# Shaping a minibinder against a staphylococcal CHAP domain

The starting design was a 65-residue minibinder that laid two helices across strands, loops and a short helical stretch of its target, a CHAP domain-containing protein from Staphylococcus. All structures and binding effects described here were predicted, not measured, and may be mistaken.

Target sequence: MKYNTYAKGQCTYYVFDRVKEDHHLISNQWGDAKYWANKAKKQGYTVNENPTKGSILHYPKGKHGHVAYVEQVNNDGSLIVSDMNFRKPYEITTRFVDVYQVDQFNYIHPKSNTDMT

Starting binder sequence: MKKMTPEQFEKSMAISKAYFMQRMREAMEKNAKTGGSREELFREMEKVERTYENNQEWIFRLFLD

Backbone model:
Amino acid sequence: MKYNTYAKGQCTYYVFDRVKEDHHLISNQWGDAKYWANKAKKQGYTVNENPTKGSILHYPKGKHGHVAYVEQVNNDGSLIVSDMNFRKPYEITTRFVDVYQVDQFNYIHPKSNTDMT
Amino acid sequence: MKKMTPEQFEKSMAISKAYFMQRMREAMEKNAKTGGSREELFREMEKVERTYENNQEWIFRLFLD
């Protein structure tokens, strides 16, 4: 079982825990958010442009990038996501992501823990 | 990665503004209904405003990047 090594108060820390709560797995060694998609691809994770509930919204640009957890995919393709440090460290937000924003990101799909049993 | 067209940018900005106004109305209505303090209302309105400002900045980044 992997423990959370990401910096507390950051988006990476929150998403790691949220994925674990959903009984799925991602690495605790992917570093800053901006690196997550490439690191995931190299380790055999699916990374694509199609959001699903439980996938990770990934933005690679800026100093650190950003990640959010996809809580819900609406019928029109818009999302409800949750993240930390969208506004400030340690703050958890639940946000609406409209369909025009959705296309701007890639989505990392965690591996299921139930596939391990 | 796809790039926002000017039309998509304008639509996303309009949605963001409408959502902001909706969240502001909801904050004021909830506070009035529950008898909340003025301080509690100001805190909620500040959260709504800062989320809107951050979303506007985010949409600009998506359009310009």

On the binder's first helix, Gln8, Lys11, Ser12 and Ile15 gathered around target Tyr100, while Tyr19 rested on target Phe96. On the second helix, Asn54 met target Phe86, and Trp58 and Leu62 lay against target Tyr59 and Phe105. Both ends of the binder reached the target too. Each new design was compared with the baseline, meaning the best design up to that point, and every substitution was in the binder.

## Around target Tyr100, Tyr59 and Phe105

The first design carried p.Gln8Arg, replacing a first-helix glutamine that leaned on target Tyr100. Predicted binding was reduced, and the starting design remained the baseline. The arginine kept that contact, hydrogen-bonded to the tyrosine's backbone and formed a salt bridge with target Asp103. Nearby, however, binder Met4 lost its hold on target Tyr100 and Gln101. The long side chain may have disturbed its neighbors enough to outweigh its own attractive contacts.

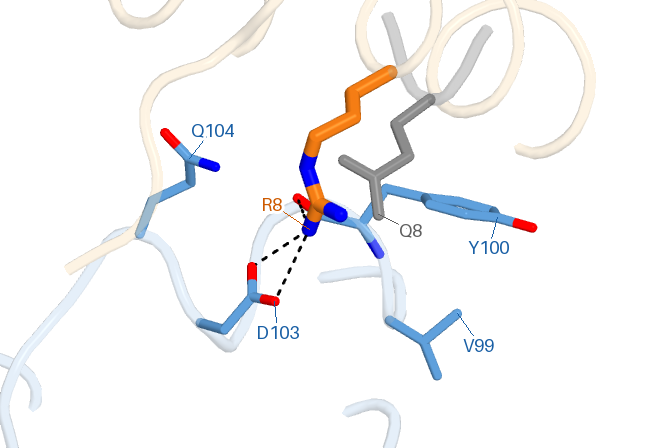
The p.Gln8Arg substitution, with the old side chain in gray, the new one in orange, and target Val99, Tyr100, Asp103 and Gln104 in blue. Only one of the repeated predictions is pictured each time, with dashes for its possible hydrogen bonds; the text counts only contacts that most of the models share.

Next came p.Lys47Leu, p.Arg50Pro and p.Leu62Trp, all on the second helix. Lys47 had grazed target Arg87, Arg50 had held a like charge close to it, and Leu62 had nestled among target Tyr59, Gln101, Gln104 and Phe105. The design ranked far worse and was dropped. The model could not place it reliably, so there were no new contacts to read. Proline tends to break helices and tryptophan is much bulkier than leucine, but no single substitution could be blamed.

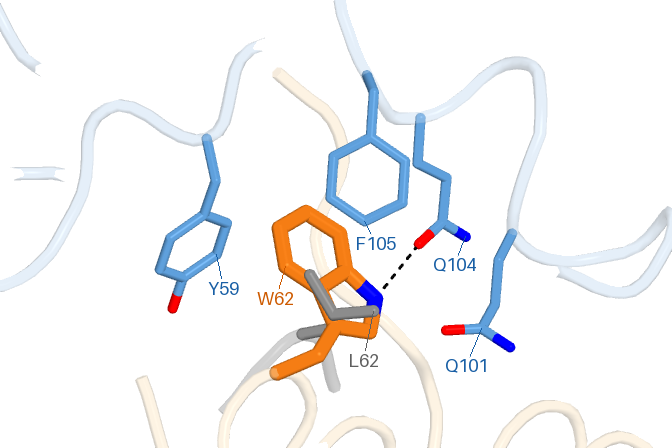
The p.Leu62Trp substitution beside target Tyr59, Gln101, Gln104 and Phe105.

Another design paired p.Ser16Ala with p.Trp58Met. Ser16, on the first helix, had made no lasting contact with the target, whereas Trp58 had pressed against target Tyr59 and Phe105. Computed binding went up, and both substitutions entered the baseline. Met58 settled against target Phe86 and Phe105. Binder Asn54 gained a hydrogen bond to target Arg87 and contact with target Arg95, and binder Arg50 formed a salt bridge with target Glu91, although binder Asn55 lost its hydrogen bond to target Gln101. A slimmer, flexible side chain may have let the helix seat better, and alanine generally favors helices, so either substitution could have helped.

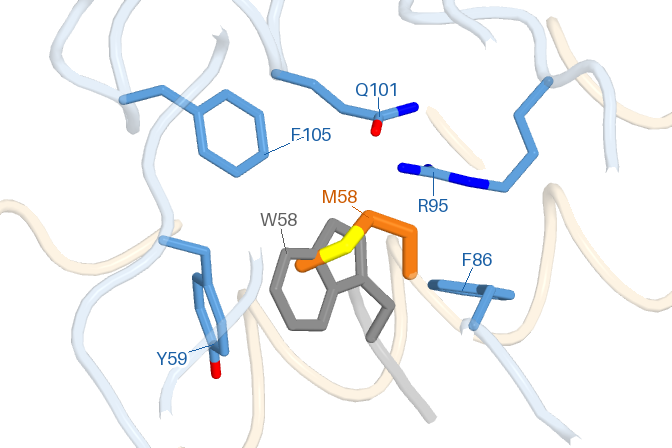
The p.Trp58Met substitution among target Tyr59, Phe86, Arg95 and Phe105.

## The binder's termini and their neighbors

The substitutions p.Lys3Ser and p.Arg61Glu were tried together. Lys3, in the N-terminal loop, had only brushed target Gln104, while Arg61, late in the second helix, had lain on target Phe86 and hydrogen-bonded to its backbone. By the model, this design was less likely to bind, and it was set aside. Glu61 hydrogen-bonded to target Tyr59 instead, and Ser3 stayed marginal. Glutamate cannot donate a hydrogen bond to a backbone carbonyl as arginine can, so losing the grip on target Phe86 was a plausible cause.

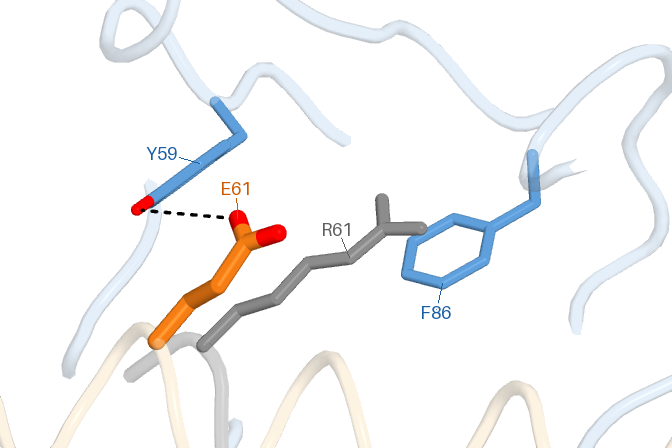
The p.Arg61Glu substitution with target Tyr59 and Phe86.

The following design combined p.Lys3Glu, p.Glu53Ile and p.Asp65Glu. Lys3 and the second helix's Glu53 had just reached target Gln104 and Arg87, respectively, and the C-terminal Asp65 had hydrogen-bonded to target Tyr59. Predicted binding was essentially unchanged, so the baseline stood. Glu65 preserved that bond and added one through its backbone to target Lys61, while positions 3 and 53 stayed peripheral. The links from binder Arg50 to target Glu91 and from binder Asn54 to target Arg87 lost their salt bridge and hydrogen bond, perhaps canceling any gain.

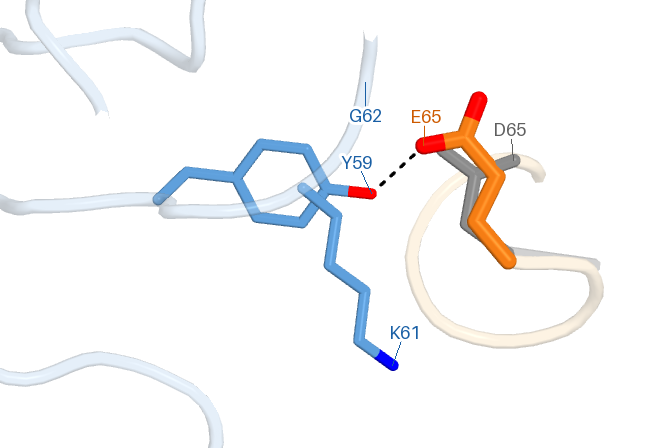
The p.Asp65Glu substitution near target Tyr59, Lys61 and Gly62.

A further design introduced p.Met1Val, p.Lys11Phe and p.Asn55Phe. Met1 had touched target Pro60, Lys61, Gln104 and Phe105, Lys11 had lain along target Tyr100, and Asn55, on the second helix, had hydrogen-bonded to the backbone of target Phe96. Computed binding went down sharply, and none of the substitutions was kept. No dependable arrangement of the complex emerged. Shortening the first residue, adding bulky rings or removing the asparagine's hydrogen bond could each have contributed.

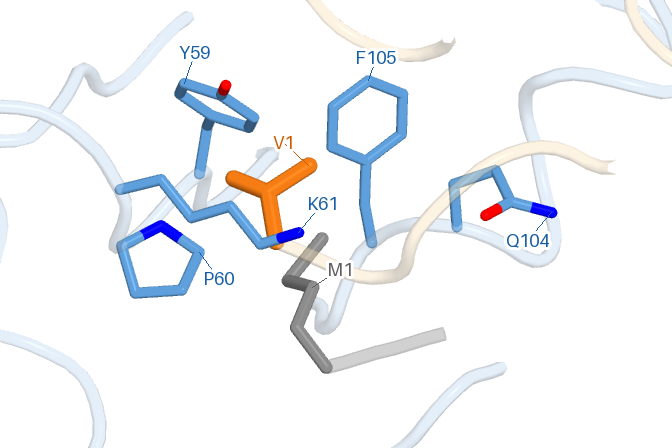
The p.Met1Val substitution overlaid on the baseline's pose, with target Pro60, Lys61, Gln104 and Phe105.

## The second helix, from target Phe105 to Phe86

On its own, p.Leu62Tyr replaced the leucine held by target Tyr59, Gln101, Gln104 and Phe105. The result was much less likely to bind, by the model, and leucine stayed. The binder's position became too uncertain to assign contacts. Because nothing else had changed, the loss belonged to this substitution. The site probably could not accommodate a large, rigid ring, which also fitted the earlier design containing Trp62.

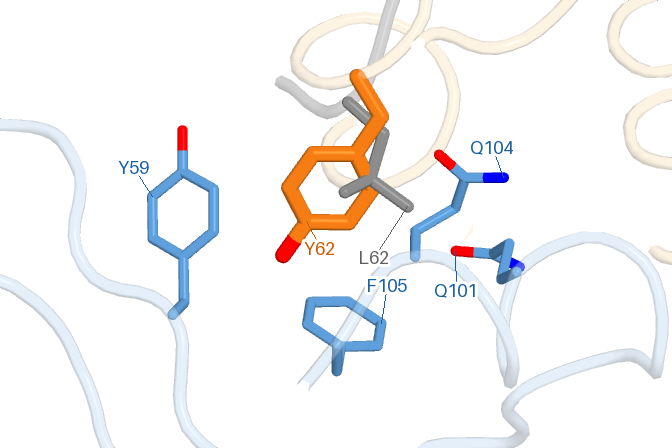
The p.Leu62Tyr substitution amid target Tyr59, Gln101, Gln104 and Phe105.

Then p.Arg50Glu was combined with p.Met58Gln. Arg50 had paired with target Glu91 while sitting near the positive charges of target Arg87 and Lys88, and Met58 had rested on target Phe86 and Phe105. This design ranked worse and was not retained. Glu50 formed a salt bridge with target Arg87 but now faced target Glu91, exchanging one repulsion for another. Gln58 kept target Phe86 and hydrogen-bonded to target Arg95, yet left target Phe105. A polar amide may have suited these aromatic surroundings less well than methionine, though its effect was not isolated.

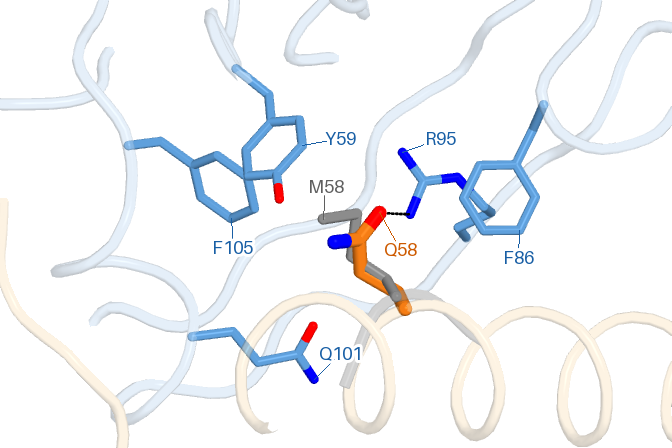
The p.Met58Gln substitution with target Tyr59, Phe86, Arg95 and Phe105.

The next pair was p.Lys2Tyr and p.Glu57Met. Lys2, in the N-terminal loop, had made a salt bridge with target Glu49 and a hydrogen bond to the backbone of target Asp103, and Glu57, on the second helix, had leaned on target Phe86. The design ranked about level with the baseline, which was kept. Tyr2 lay against target Asp103 and Gln104, and Met57 still met target Phe86. New surface contact may have roughly compensated for the lost polar bonds.

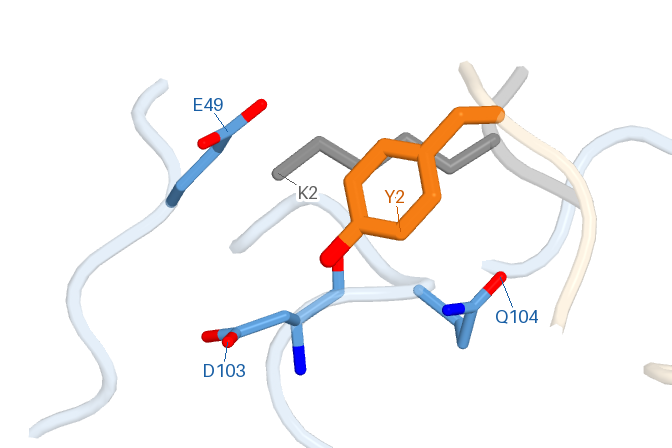
The p.Lys2Tyr substitution near target Glu49, Asp103 and Gln104.

## The first helix at target Asp98

The single substitution p.Ser12Asn altered a serine that hydrogen-bonded to target Asp98. Predicted binding was greatly reduced, and the serine was retained. The model found no trustworthy placement for this binder. Asparagine can also donate hydrogen bonds, so the likely difficulty was geometry: its larger amide may not have fitted where a small hydroxyl did.

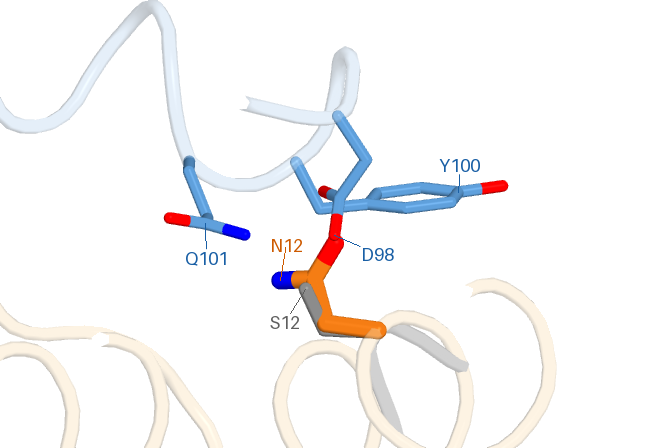
The p.Ser12Asn substitution superimposed on the baseline's pose, with target Asp98, Tyr100 and Gln101.

Another design brought together p.Ser12His, p.Met58Ile and p.Asp65Tyr. Ser12 and Asp65 had hydrogen-bonded to target Asp98 and Tyr59, respectively, and Met58 had contacted target Phe86 and Phe105. It ranked far worse and was discarded, with its docking again unresolved. Crowding by histidine would agree with the asparagine result, but the branched isoleucine or the terminal tyrosine could also have been costly.

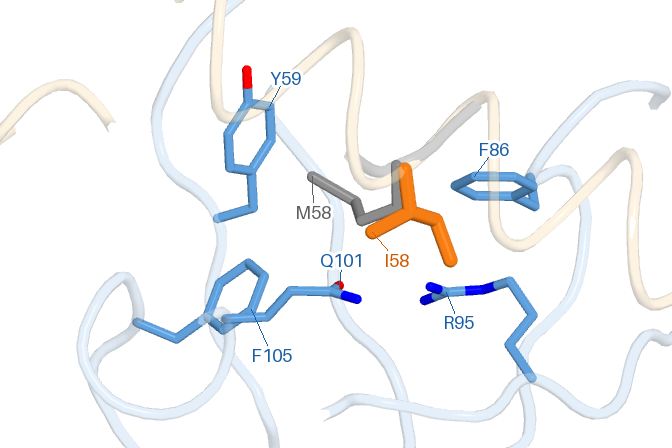
The p.Met58Ile substitution laid over the baseline's pose, with target Tyr59, Phe86, Arg95 and Phe105.

The substitutions p.Met4Ser, p.Ile15Leu and p.Arg50Asn followed. Met4, in the N-terminal loop, had touched target Gln101, Ile15 had covered target Asp98 and Tyr100, and Arg50 had sat among target Arg87, Lys88 and Glu91. Computed binding held about steady, leaving the baseline in place. Ser4 hydrogen-bonded to target Gln104, Leu15 kept the isoleucine's partners, and Asn50 made no persistent contact. Arg50's mixture of attraction and repulsion may have been worth little overall, although opposing effects could have been hidden in the combination.

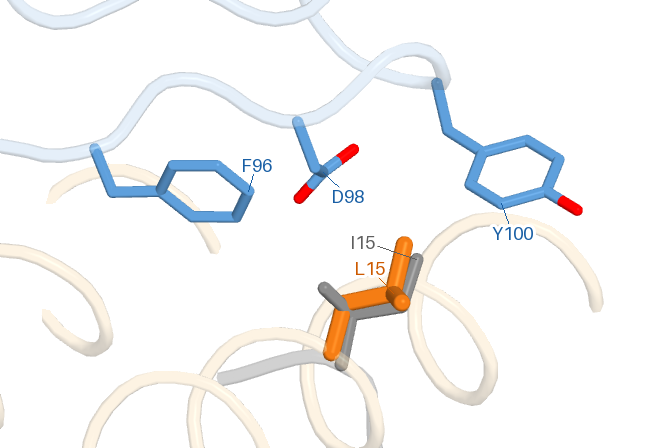
The p.Ile15Leu substitution beside target Phe96, Asp98 and Tyr100.

## The surface around target Gln101 and Gln104

One design joined p.Met1Trp, p.Lys2Asn and p.Leu62Asn. Met1 had contacted target Pro60, Lys61, Gln104 and Phe105, Lys2 had bonded to target Glu49 and Asp103, and Leu62 had occupied its site at target Tyr59, Gln101, Gln104 and Phe105. The model judged it far less likely to bind, and it went no further. Trp1 added contact with target Tyr59, while Asn2 traded the lysine's bonds for a backbone hydrogen bond to target Gln104. Asn62 hydrogen-bonded to target Gln101 and Gln104 but lost the aromatic rings. Those bonds probably could not replace leucine's nonpolar contact, though the N-terminal substitutions may have shared responsibility.

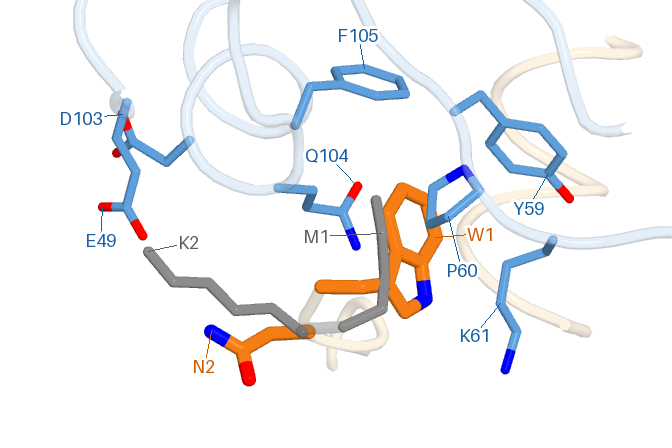
The p.Met1Trp and p.Lys2Asn substitutions with target Glu49, Tyr59, Pro60, Lys61, Asp103, Gln104 and Phe105.

With p.Leu62Met alone, methionine took the place of the leucine among target Tyr59, Gln101, Gln104 and Phe105. Computed binding went down, and Leu62 remained. Met62 kept the other partners but no longer touched target Tyr59. Being nonpolar was apparently not enough here, and a preference for leucine's compact, branched shape would fit every replacement tried.

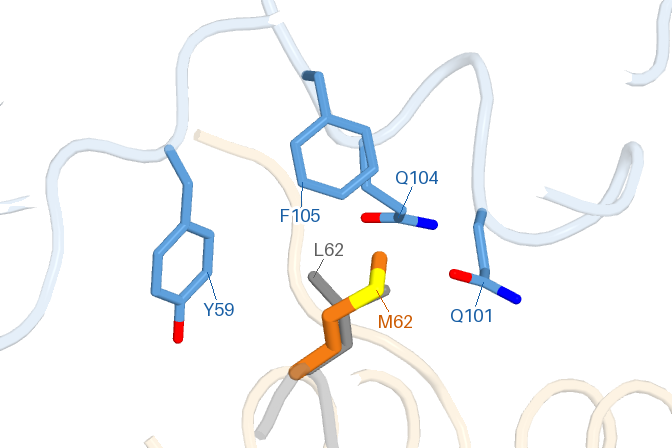
The p.Leu62Met substitution among target Tyr59, Gln101, Gln104 and Phe105.

In p.Met4Phe, also tried alone, phenylalanine replaced the loop methionine that rested on target Gln101. Predicted binding was improved, and this design became the baseline. Phe4 spread across target Tyr100, Gln101 and Gln104, and binder Lys2 gained a salt bridge with target Asp103, although binder Ile59 drew away from target Gln101. The broad ring probably covered this surface more fully than methionine or serine had.

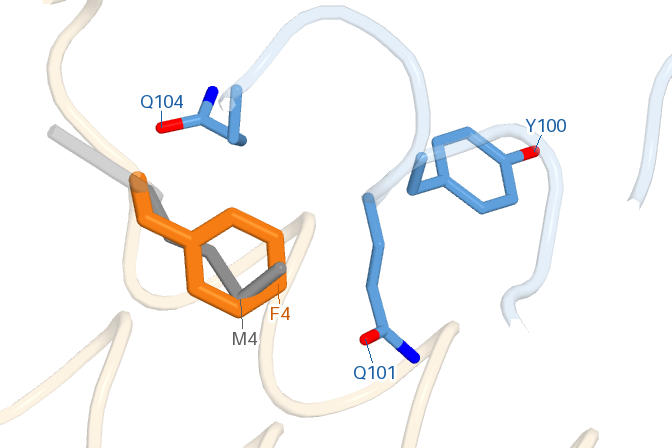
The p.Met4Phe substitution against target Tyr100, Gln101 and Gln104.

That baseline then received p.Gln8Lys, p.Ile15Leu and p.Arg23Gln, all on the first helix. Gln8 had touched target Tyr100, Ile15 had touched target Asp98 and Tyr100, and Arg23 had lacked a steady partner on the target. The design ranked better, and all three substitutions were kept. Lys8 stayed on target Tyr100 and formed a salt bridge with target Asp103, Leu15 preserved the existing contacts, and Gln23 remained unengaged. Binder Phe4 lost contact with target Tyr100, as did binder Met1 with target Tyr59 and Lys61. The salt bridge may have helped, but Arg8 had made the same pairing in a design that ranked worse, so the contacts did not fully explain the gain.

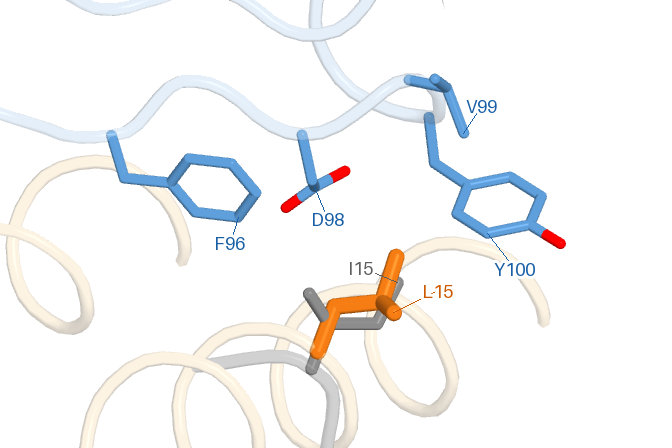
The p.Ile15Leu substitution with target Phe96, Asp98, Val99 and Tyr100.

## The whole interface

This last design was the best overall and ranked far better than the start, with a confidently predicted interface. It carried p.Met4Phe, p.Gln8Lys, p.Ile15Leu, p.Ser16Ala, p.Arg23Gln and p.Trp58Met.

Final binder sequence: MKKFTPEKFEKSMALAKAYFMQQMREAMEKNAKTGGSREELFREMEKVERTYENNQEMIFRLFLD

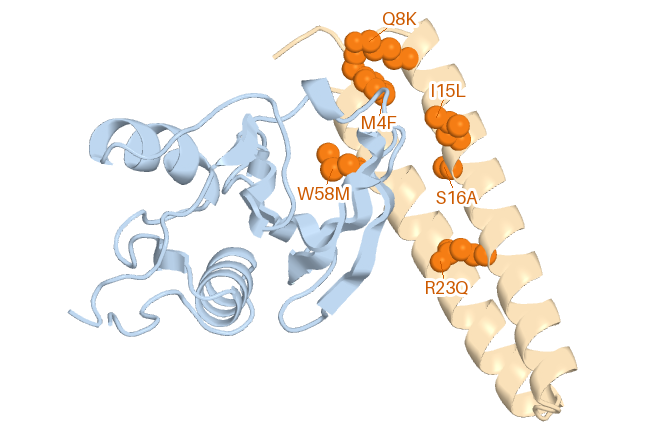
The final complex, with the target in pale blue, the binder in pale orange, and side chains that differ from the start as orange spheres.

The clearest preferences came from single substitutions. The predictions favored leucine at binder position 62 against target Tyr59 and Phe105, a small hydrogen-bonding serine at 12 facing target Asp98, and phenylalanine at 4 over target Gln101 and Gln104. With less certainty, they favored flexible, nonpolar Met58 and hydrogen-bonding Arg61 at target Phe86, Asn55 at the backbone of target Phe96, and Lys8, Lys11 and an aliphatic residue at 15 around target Tyr100. Binder positions 3, 53 and 57 appeared more tolerant.

The predictions argued against enlarging Ser12, replacing Leu62 with an aromatic, polar or unbranched side chain, and placing arginine at 8. More tentatively, they disfavored proline within the second helix and new hydrogen bonds gained at the expense of close contact with the target's aromatic rings.